A binder for this site on a bacterial plasmid stabilization system protein faces a mixed chemical problem: it must cover nonpolar side chains while accommodating the charged and polar groups among them, across helix, strand and loop. The binder is a 113-residue nanobody, numbered sequentially rather than by an antibody scheme. Every structure and outcome here is computed, not measured.

Target sequence: MKWEIIYHKDVDDDLKSVGPSAAKRIIHTINKKLTCEPEKFGVPLSHNLKDFQKLRIGDFRLVYQVFQKKVIVFVLAVGPRRDKEIYRSASDRL

Starting binder: QVQLVESGGGLVQPGRSLRLSCAASGYTISKSSSAWYRQAPGKQRELVASIYAVGVTEYADSVKGRFTISRDNGKNTVYLQMNSLKPEDTAVYYCNVGSGEYWGQGTQVTVSS

Predicted structure:
Amino acid sequence: MKWEIIYHKDVDDDLKSVGPSAAKRIIHTINKKLTCEPEKFGVPLSHNLKDFQKLRIGDFRLVYQVFQKKVIVFVLAVGPRRDKEIYRSASDRL
Amino acid sequence: QVQLVESGGGLVQPGRSLRLSCAASGYTISKSSSAWYRQAPGKQRELVASIYAVGVTEYADSVKGRFTISRDNGKNTVYLQMNSLKPEDTAVYYCNVGSGEYWGQGTQVTVSS
């Protein structure tokens, strides 16, 4: 089963901020892991992000939601793994 | 108002090439991700190629090595160069810009003997 990846409009700016080399690795990982088994790799989040999961990609973190019935993965935010502002940014995008 | 105009589709023989164009007005394509999708009759629309605002490209496995997505910021246009076309590539091709927000009307590509 192949899952469609849909990005929040602000993720392009997230990817610009991490730089092209890191962005390429992040995008590659999304297309390799999340198109096949999107819930296998993530860790569930809580509170206002309770329907989302997080995934570590090197020094970065991805926040995404899986829509099982629609076979869609919605990528909400990307940011440095050690920077908790990613969760504030993700929450602001809801 | 945003307008997307796709062109370059048509009927071609297997093994030939086509170049699709998607000219945008009312939106600067370099600010966001652009993509080409295709849909064959009776099938789900599938992503063919993406070019991210950061410049990274990604391709569906079925077209990797044969298709190339690019953009010309001066002409505000997204391209899909389609080489070594196969009958399986027959579909309506849709331009998508603005990180998923804007869709073109579609252009038919038919690959047939």

Changes are always in the binder. Each mutant is made from and compared with the reference, the best design so far, which is initially the starting binder.

Does Ser33→Thr make the binder bind the target better?

Prediction: No, binding stays about the same. In CDR1, serine makes both a backbone and a side-chain hydrogen bond to target Asp12. Threonine keeps a hydroxyl and the side-chain bond, which may explain the tolerance, although the backbone bonds from binder positions 33 and 53 are lost. Ser33 stays.

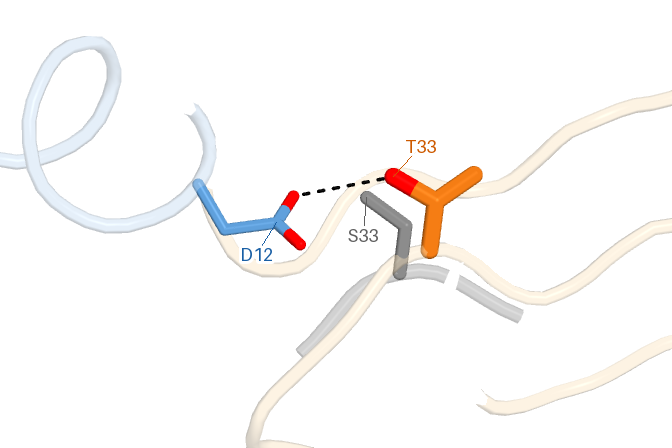
Ser33→Thr beside target Asp12, with the old side chain gray, the new one orange and the target blue. Dashes in these pictures mark polar contacts in a single prediction; a bond that most other predictions lack is treated as absent in the text.

How does Ser33→Arg + Tyr52→Ile + Val54→Trp alter the interaction?

Prediction: It is greatly diminished, and the mutant cannot be placed reliably. In the reference, Ser33 bonds to target Asp12, while in CDR2 Tyr52 bonds to target Tyr7 and Val54 rests against target Lys16, Pro20 and Ala23. Lost hydroxyls or added bulk could be responsible. None of the changes is kept.

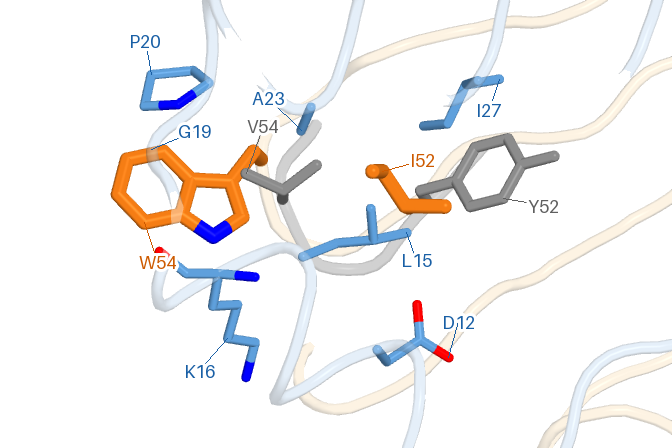
Val54→Trp and Tyr52→Ile laid onto the reference pose, near target Leu15, Lys16, Pro20 and Ile27.

Does Ser32→Gly + Glu58→Asp + Ser99→Ile reduce binding?

Prediction: Yes, it reduces it. CDR1 position 32 only grazes target Asp12 either way. In CDR2, Asp58 still meets target Ile27 and adds a hydrogen bond to target Asn31. In CDR3, Ile99 trades serine's bond to Asp12 for packing against it and target Tyr7. Covering a carboxylate without bonding to it may be costly, though no change is isolated. The reference stands.

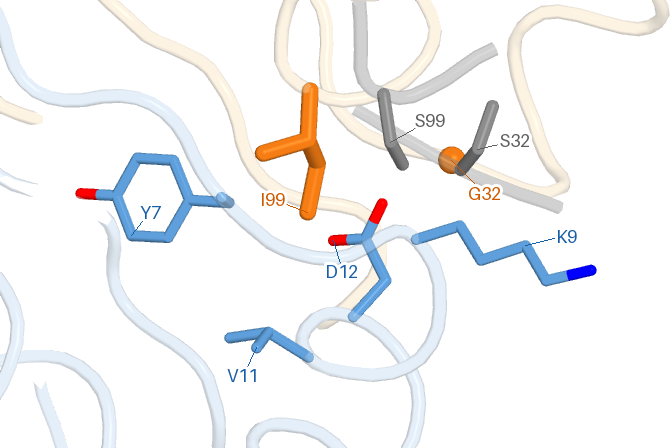
Ser99→Ile and Ser32→Gly with target Tyr7, Lys9, Val11 and Asp12.

Is Ala53→Ser affinity-enhancing, affinity-reducing or affinity-neutral?

Prediction: Strongly affinity-reducing. Ala53 in CDR2 sits against target Asp12 and bonds to it through the backbone. With serine, no dependable arrangement emerges, suggesting that even one added hydroxyl fits poorly here. Ala53 stays.

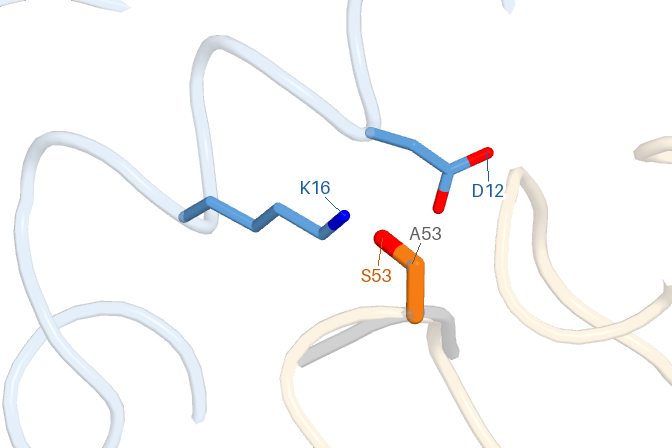
Ala53→Ser with target Asp12 and Lys16.

Does Ser32→Tyr improve binding?

Prediction: Yes, binding goes up. Serine hardly reaches target Asp12, whereas tyrosine lies against target Lys9, whose long hydrocarbon stem plausibly suits a ring. Binder Tyr37 also gains a hydrogen bond to target Glu4, and binder Ser99 now touches target Tyr7 and bonds to its backbone. This mutant becomes the reference.

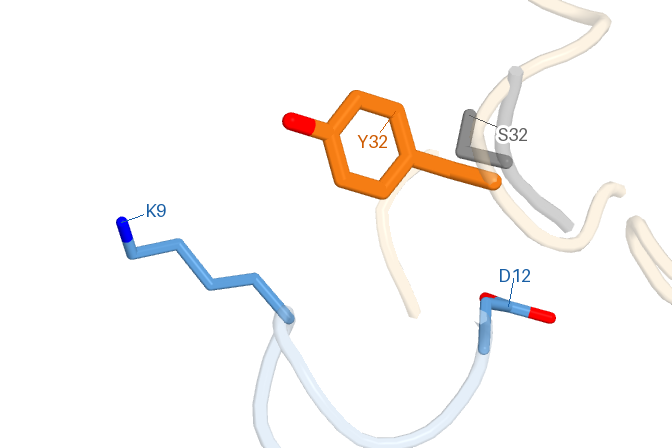
Ser32→Tyr with target Lys9 and Asp12.

What does Lys31→Pro + Tyr52→Arg + Val54→Met do to the interaction?

Prediction: It is greatly diminished, leaving the binder's placement uncertain. Lys31 in CDR1 only brushes target Asp12, but Tyr52 and Val54 together cover target Leu15, Pro20, Ala23 and Ile27. Arginine brings charge to this nonpolar patch, methionine adds length, and proline restricts the backbone; any could contribute. The reference is unchanged.

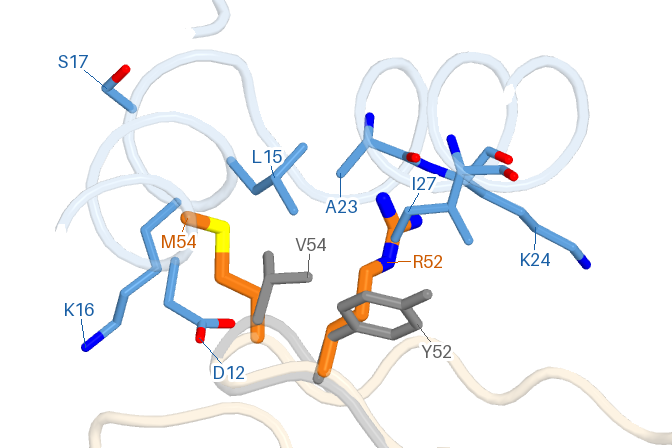
Val54→Met and Tyr52→Arg laid onto the reference pose, near target Leu15, Lys16, Ala23 and Ile27.

Does Gly98→Asn weaken binding?

Prediction: Yes, sharply. This CDR3 glycine has no lasting contact with the target, and the mutant has no reliable docking geometry, so contacts do not explain the loss. The change is not adopted.

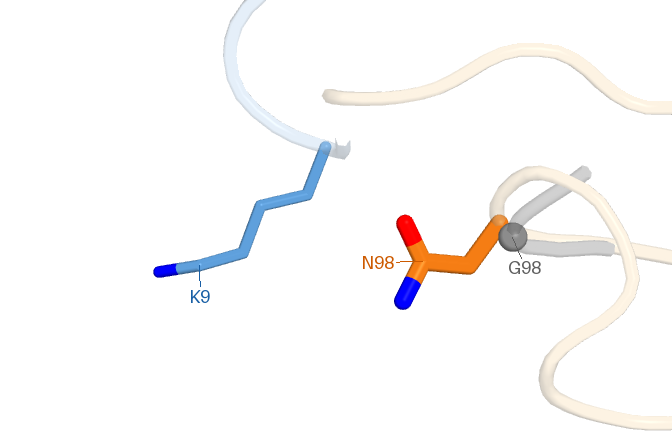
Gly98→Asn laid onto the reference pose, near target Lys9.

Does Gly100→Ser count as affinity-enhancing, affinity-reducing or affinity-neutral?

Prediction: Strongly affinity-reducing. Gly100, also in CDR3, makes no persistent target contact, yet serine leaves the complex poorly defined. An effect on loop shape is possible, but the contacts offer no explanation. The reference stands.

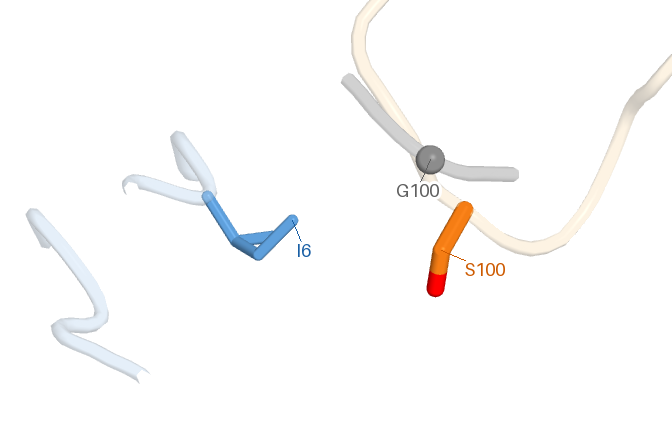
Gly100→Ser laid onto the reference pose, near target Ile6.

Does Tyr52→Phe + Ala53→Val + Ser99→Thr give tighter binding?

Prediction: No, it binds far worse. Phe52 still covers target Tyr7, Leu15 and Ile27 but lacks the hydroxyl that bonds to Tyr7. Val53 touches target Asp12 without alanine's backbone bond. Thr99 leaves Tyr7 for target Lys9, and binder Val56 loses target Ala23. Packing apparently cannot replace the missing hydrogen bonds. The mutant is set aside.

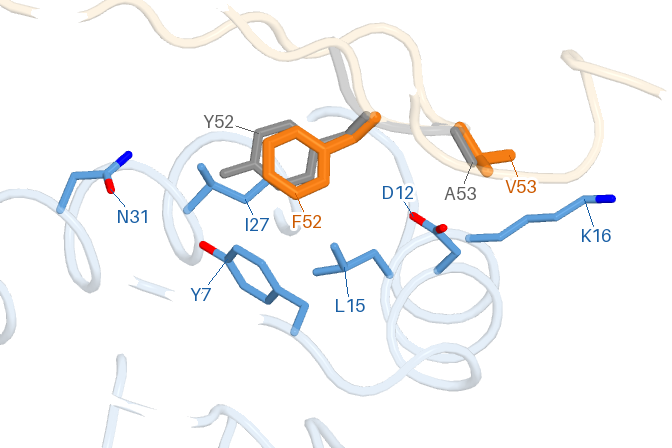
Tyr52→Phe and Ala53→Val with target Tyr7, Asp12, Leu15 and Ile27.

How does Ala53→Thr affect the interaction?

Prediction: It is greatly diminished. Alanine's close fit against target Asp12 gives way to an uncertain complex. Serine, threonine and, among other changes, valine all fare badly, suggesting little room beyond a methyl group. Ala53 remains.

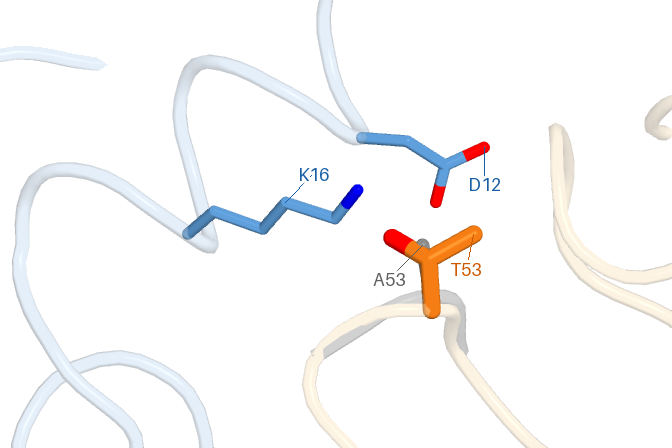
Ala53→Thr with target Asp12 and Lys16.

Does Ser99→Asn reduce binding?

Prediction: Yes, it reduces it. Asparagine keeps the bond to the backbone of target Tyr7 but loses the packing there. Binder Tyr52 also loses target Leu15, and binder Ala53 its bond to target Asp12. The larger side chain may unsettle the wider fit. Ser99 stays.

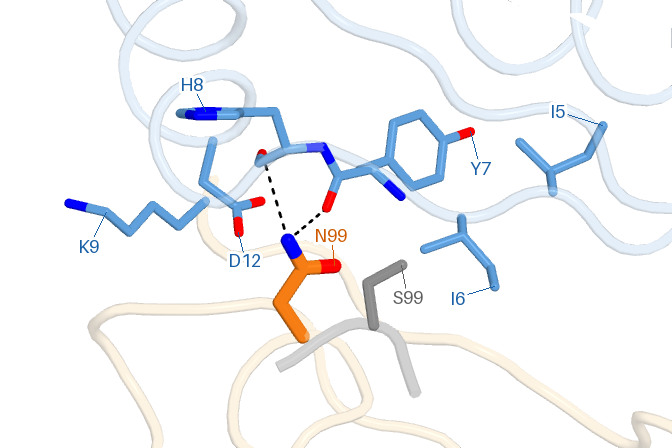
Ser99→Asn with target Ile6, Tyr7, Lys9 and Asp12.

Is Tyr32→Phe + Val56→Gln + Ser99→Arg affinity-enhancing, affinity-reducing or affinity-neutral?

Prediction: Strongly affinity-reducing, with no trustworthy placement. In the reference, Tyr32 meets target Lys9, Val56 in CDR2 covers target Ala23, Lys24 and Ile27, and Ser99 sits against target Tyr7. Polar glutamine or bulky arginine might fit poorly, but the three effects cannot be separated. The reference stands.

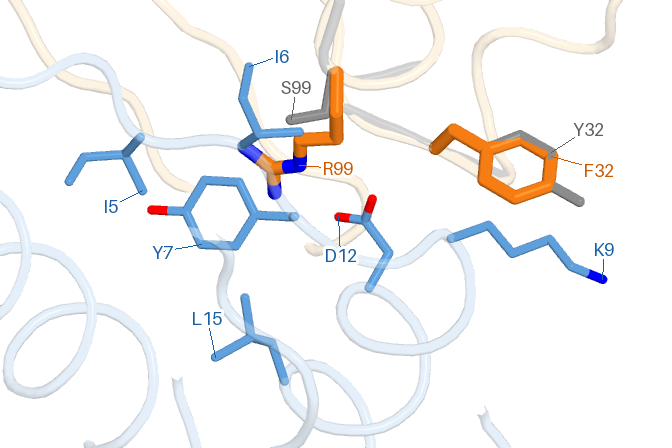
Ser99→Arg and Tyr32→Phe laid onto the reference pose, near target Tyr7, Lys9 and Asp12.

Does Val56→Ile make the binder bind better?

Prediction: No, it binds worse. Isoleucine touches the same target residues, Ala23, Lys24 and Ile27, but binder Ala53 loses its bond to target Asp12, and binder Val54 loses target Pro20. The extra carbon may nudge CDR2 out of place. Val56 stays.

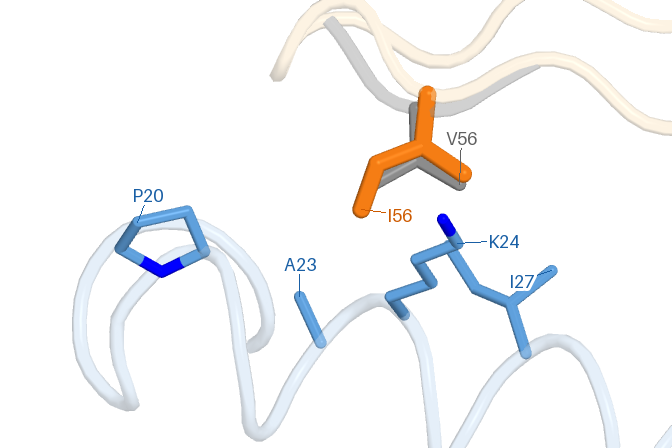
Val56→Ile with target Pro20, Ala23, Lys24 and Ile27.

How does Glu58→His + Gly98→Asn + Gly100→Leu alter the interaction?

Prediction: It is enhanced. Position 58 moves from target Ile27 to target Asn31. Where the glycines have no steady partners, Asn98 grazes target Lys9 and Leu100 makes nonpolar contact with target Ile6. The gain comes despite binder Tyr37 losing target Glu4 and binder Val56 losing target Ala23. Since Gly98→Asn fares badly alone, its effect appears to depend on the accompanying changes. All three enter the reference.

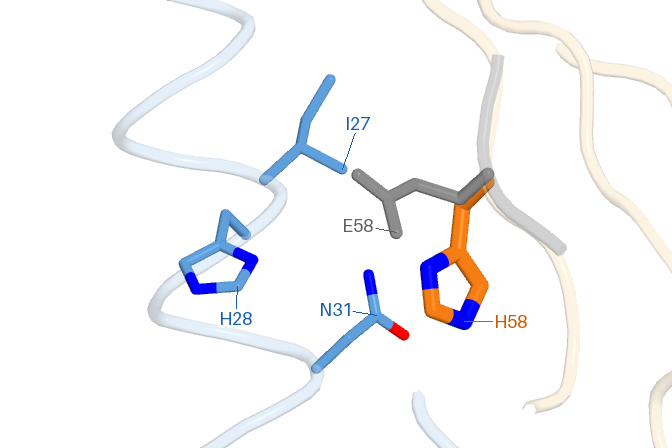
Glu58→His with target Ile27, His28 and Asn31.

Does Tyr32→Phe weaken binding?

Prediction: No, it increases it. In this background either ring only skims target Lys9 and Asp12, so removing the hydroxyl seems to act indirectly. Binder Tyr52 gains a hydrogen bond to target Asn31, while binder Asn98 bonds to the backbone of target Ile5 and replaces binder Leu100 against target Ile6. Binder Ser99 releases target Tyr7. Phe32 is carried forward.

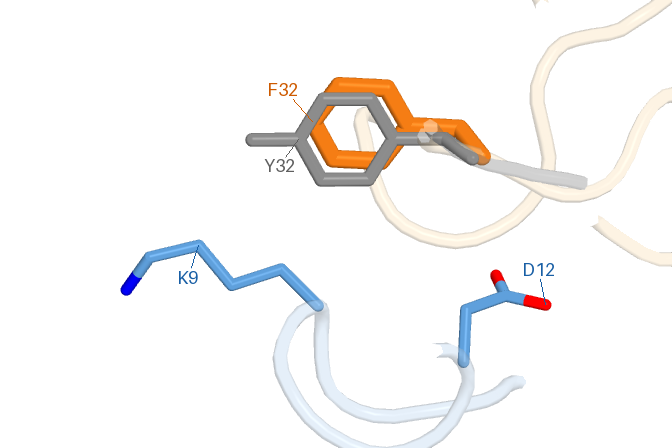
Tyr32→Phe with target Lys9 and Asp12.

Which describes Tyr52→Trp: affinity-enhancing, affinity-reducing or affinity-neutral?

Prediction: Strongly affinity-reducing. Tryptophan retains contact with target Tyr7, Leu15 and Ile27 and reaches Asp12, but loses tyrosine's bonds to target Tyr7 and Asn31. The binder shifts, and its Asn98 loses its hold on the target strand. The larger ring probably cannot fit without disturbing this network. Tyr52 stays.

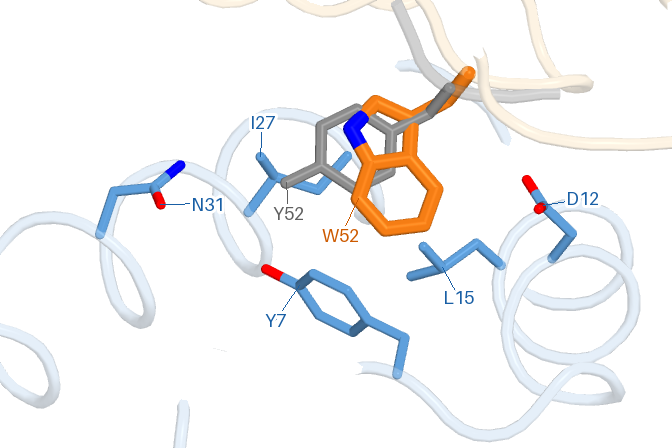
Tyr52→Trp with target Tyr7, Asp12, Leu15, Ile27 and Asn31.

Does His58→Glu improve binding?

Prediction: No, it binds far worse. Glutamate returns to target Ile27, giving up histidine's contact with target Asn31. Binder Tyr52 loses its bond to Asn31 too, although binder Val54 regains target Ala23. This reversal isolates the value of His58 in this background, perhaps in organizing the contacts around Asn31. His58 stays.

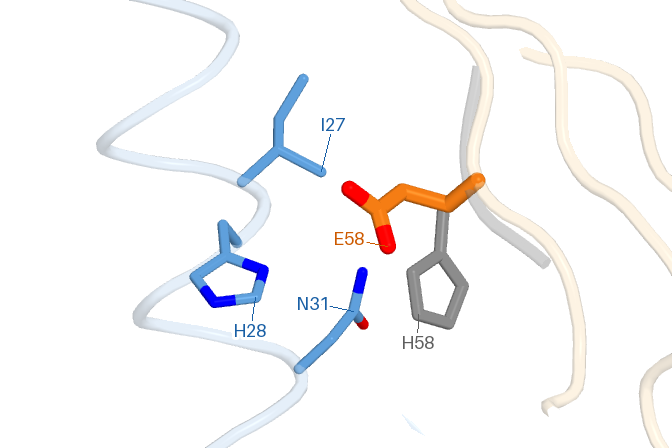
His58→Glu with target Ile27, His28 and Asn31.

The best design overall carries Ser32→Phe + Glu58→His + Gly98→Asn + Gly100→Leu. It is predicted to bind far better than the starting binder, with a confidently modelled interface.

Final binder: QVQLVESGGGLVQPGRSLRLSCAASGYTISKFSSAWYRQAPGKQRELVASIYAVGVTHYADSVKGRFTISRDNGKNTVYLQMNSLKPEDTAVYYCNVNSLEYWGQGTQVTVSS

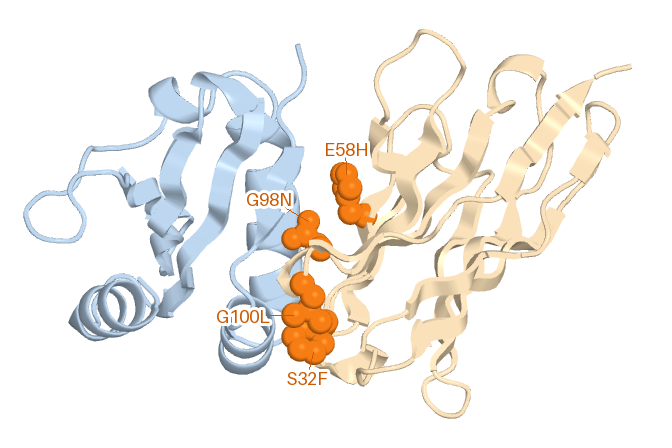
The final complex, with the target pale blue, the binder pale orange and side chains that differ from the start as orange spheres.

The predictions favor a closely fitted CDR2. Tyrosine at binder position 52 supplies both a ring for target Tyr7, Leu15 and Ile27 and a hydroxyl for target Tyr7 and Asn31, with histidine at 58 also against Asn31. Compact valines suit the helical surface: binder Val54 covers target Leu15, Lys16 and Pro20, and binder Val56 covers target Lys24 and Ile27. Target Asp12 is held by hydrogen bonds from two small binder residues, Ser33 (where threonine is tolerated) and Ala53.

Along the target strand, the favored design uses the amide of binder Asn98 to bond to the backbone of Ile5 and Tyr7, though this asparagine succeeds only in designs that also carry His58 and Leu100. Binder Ser99 rests against target Lys9, and the binder's framework Arg45 forms a salt bridge with target Glu4. An aromatic ring is favored at binder position 32, phenylalanine in the final setting, despite little direct contact.

The predictions argue against enlarging binder positions 52, 53, 56 or 99, restoring glutamate at 58, or giving up hydrogen bonds for packing alone.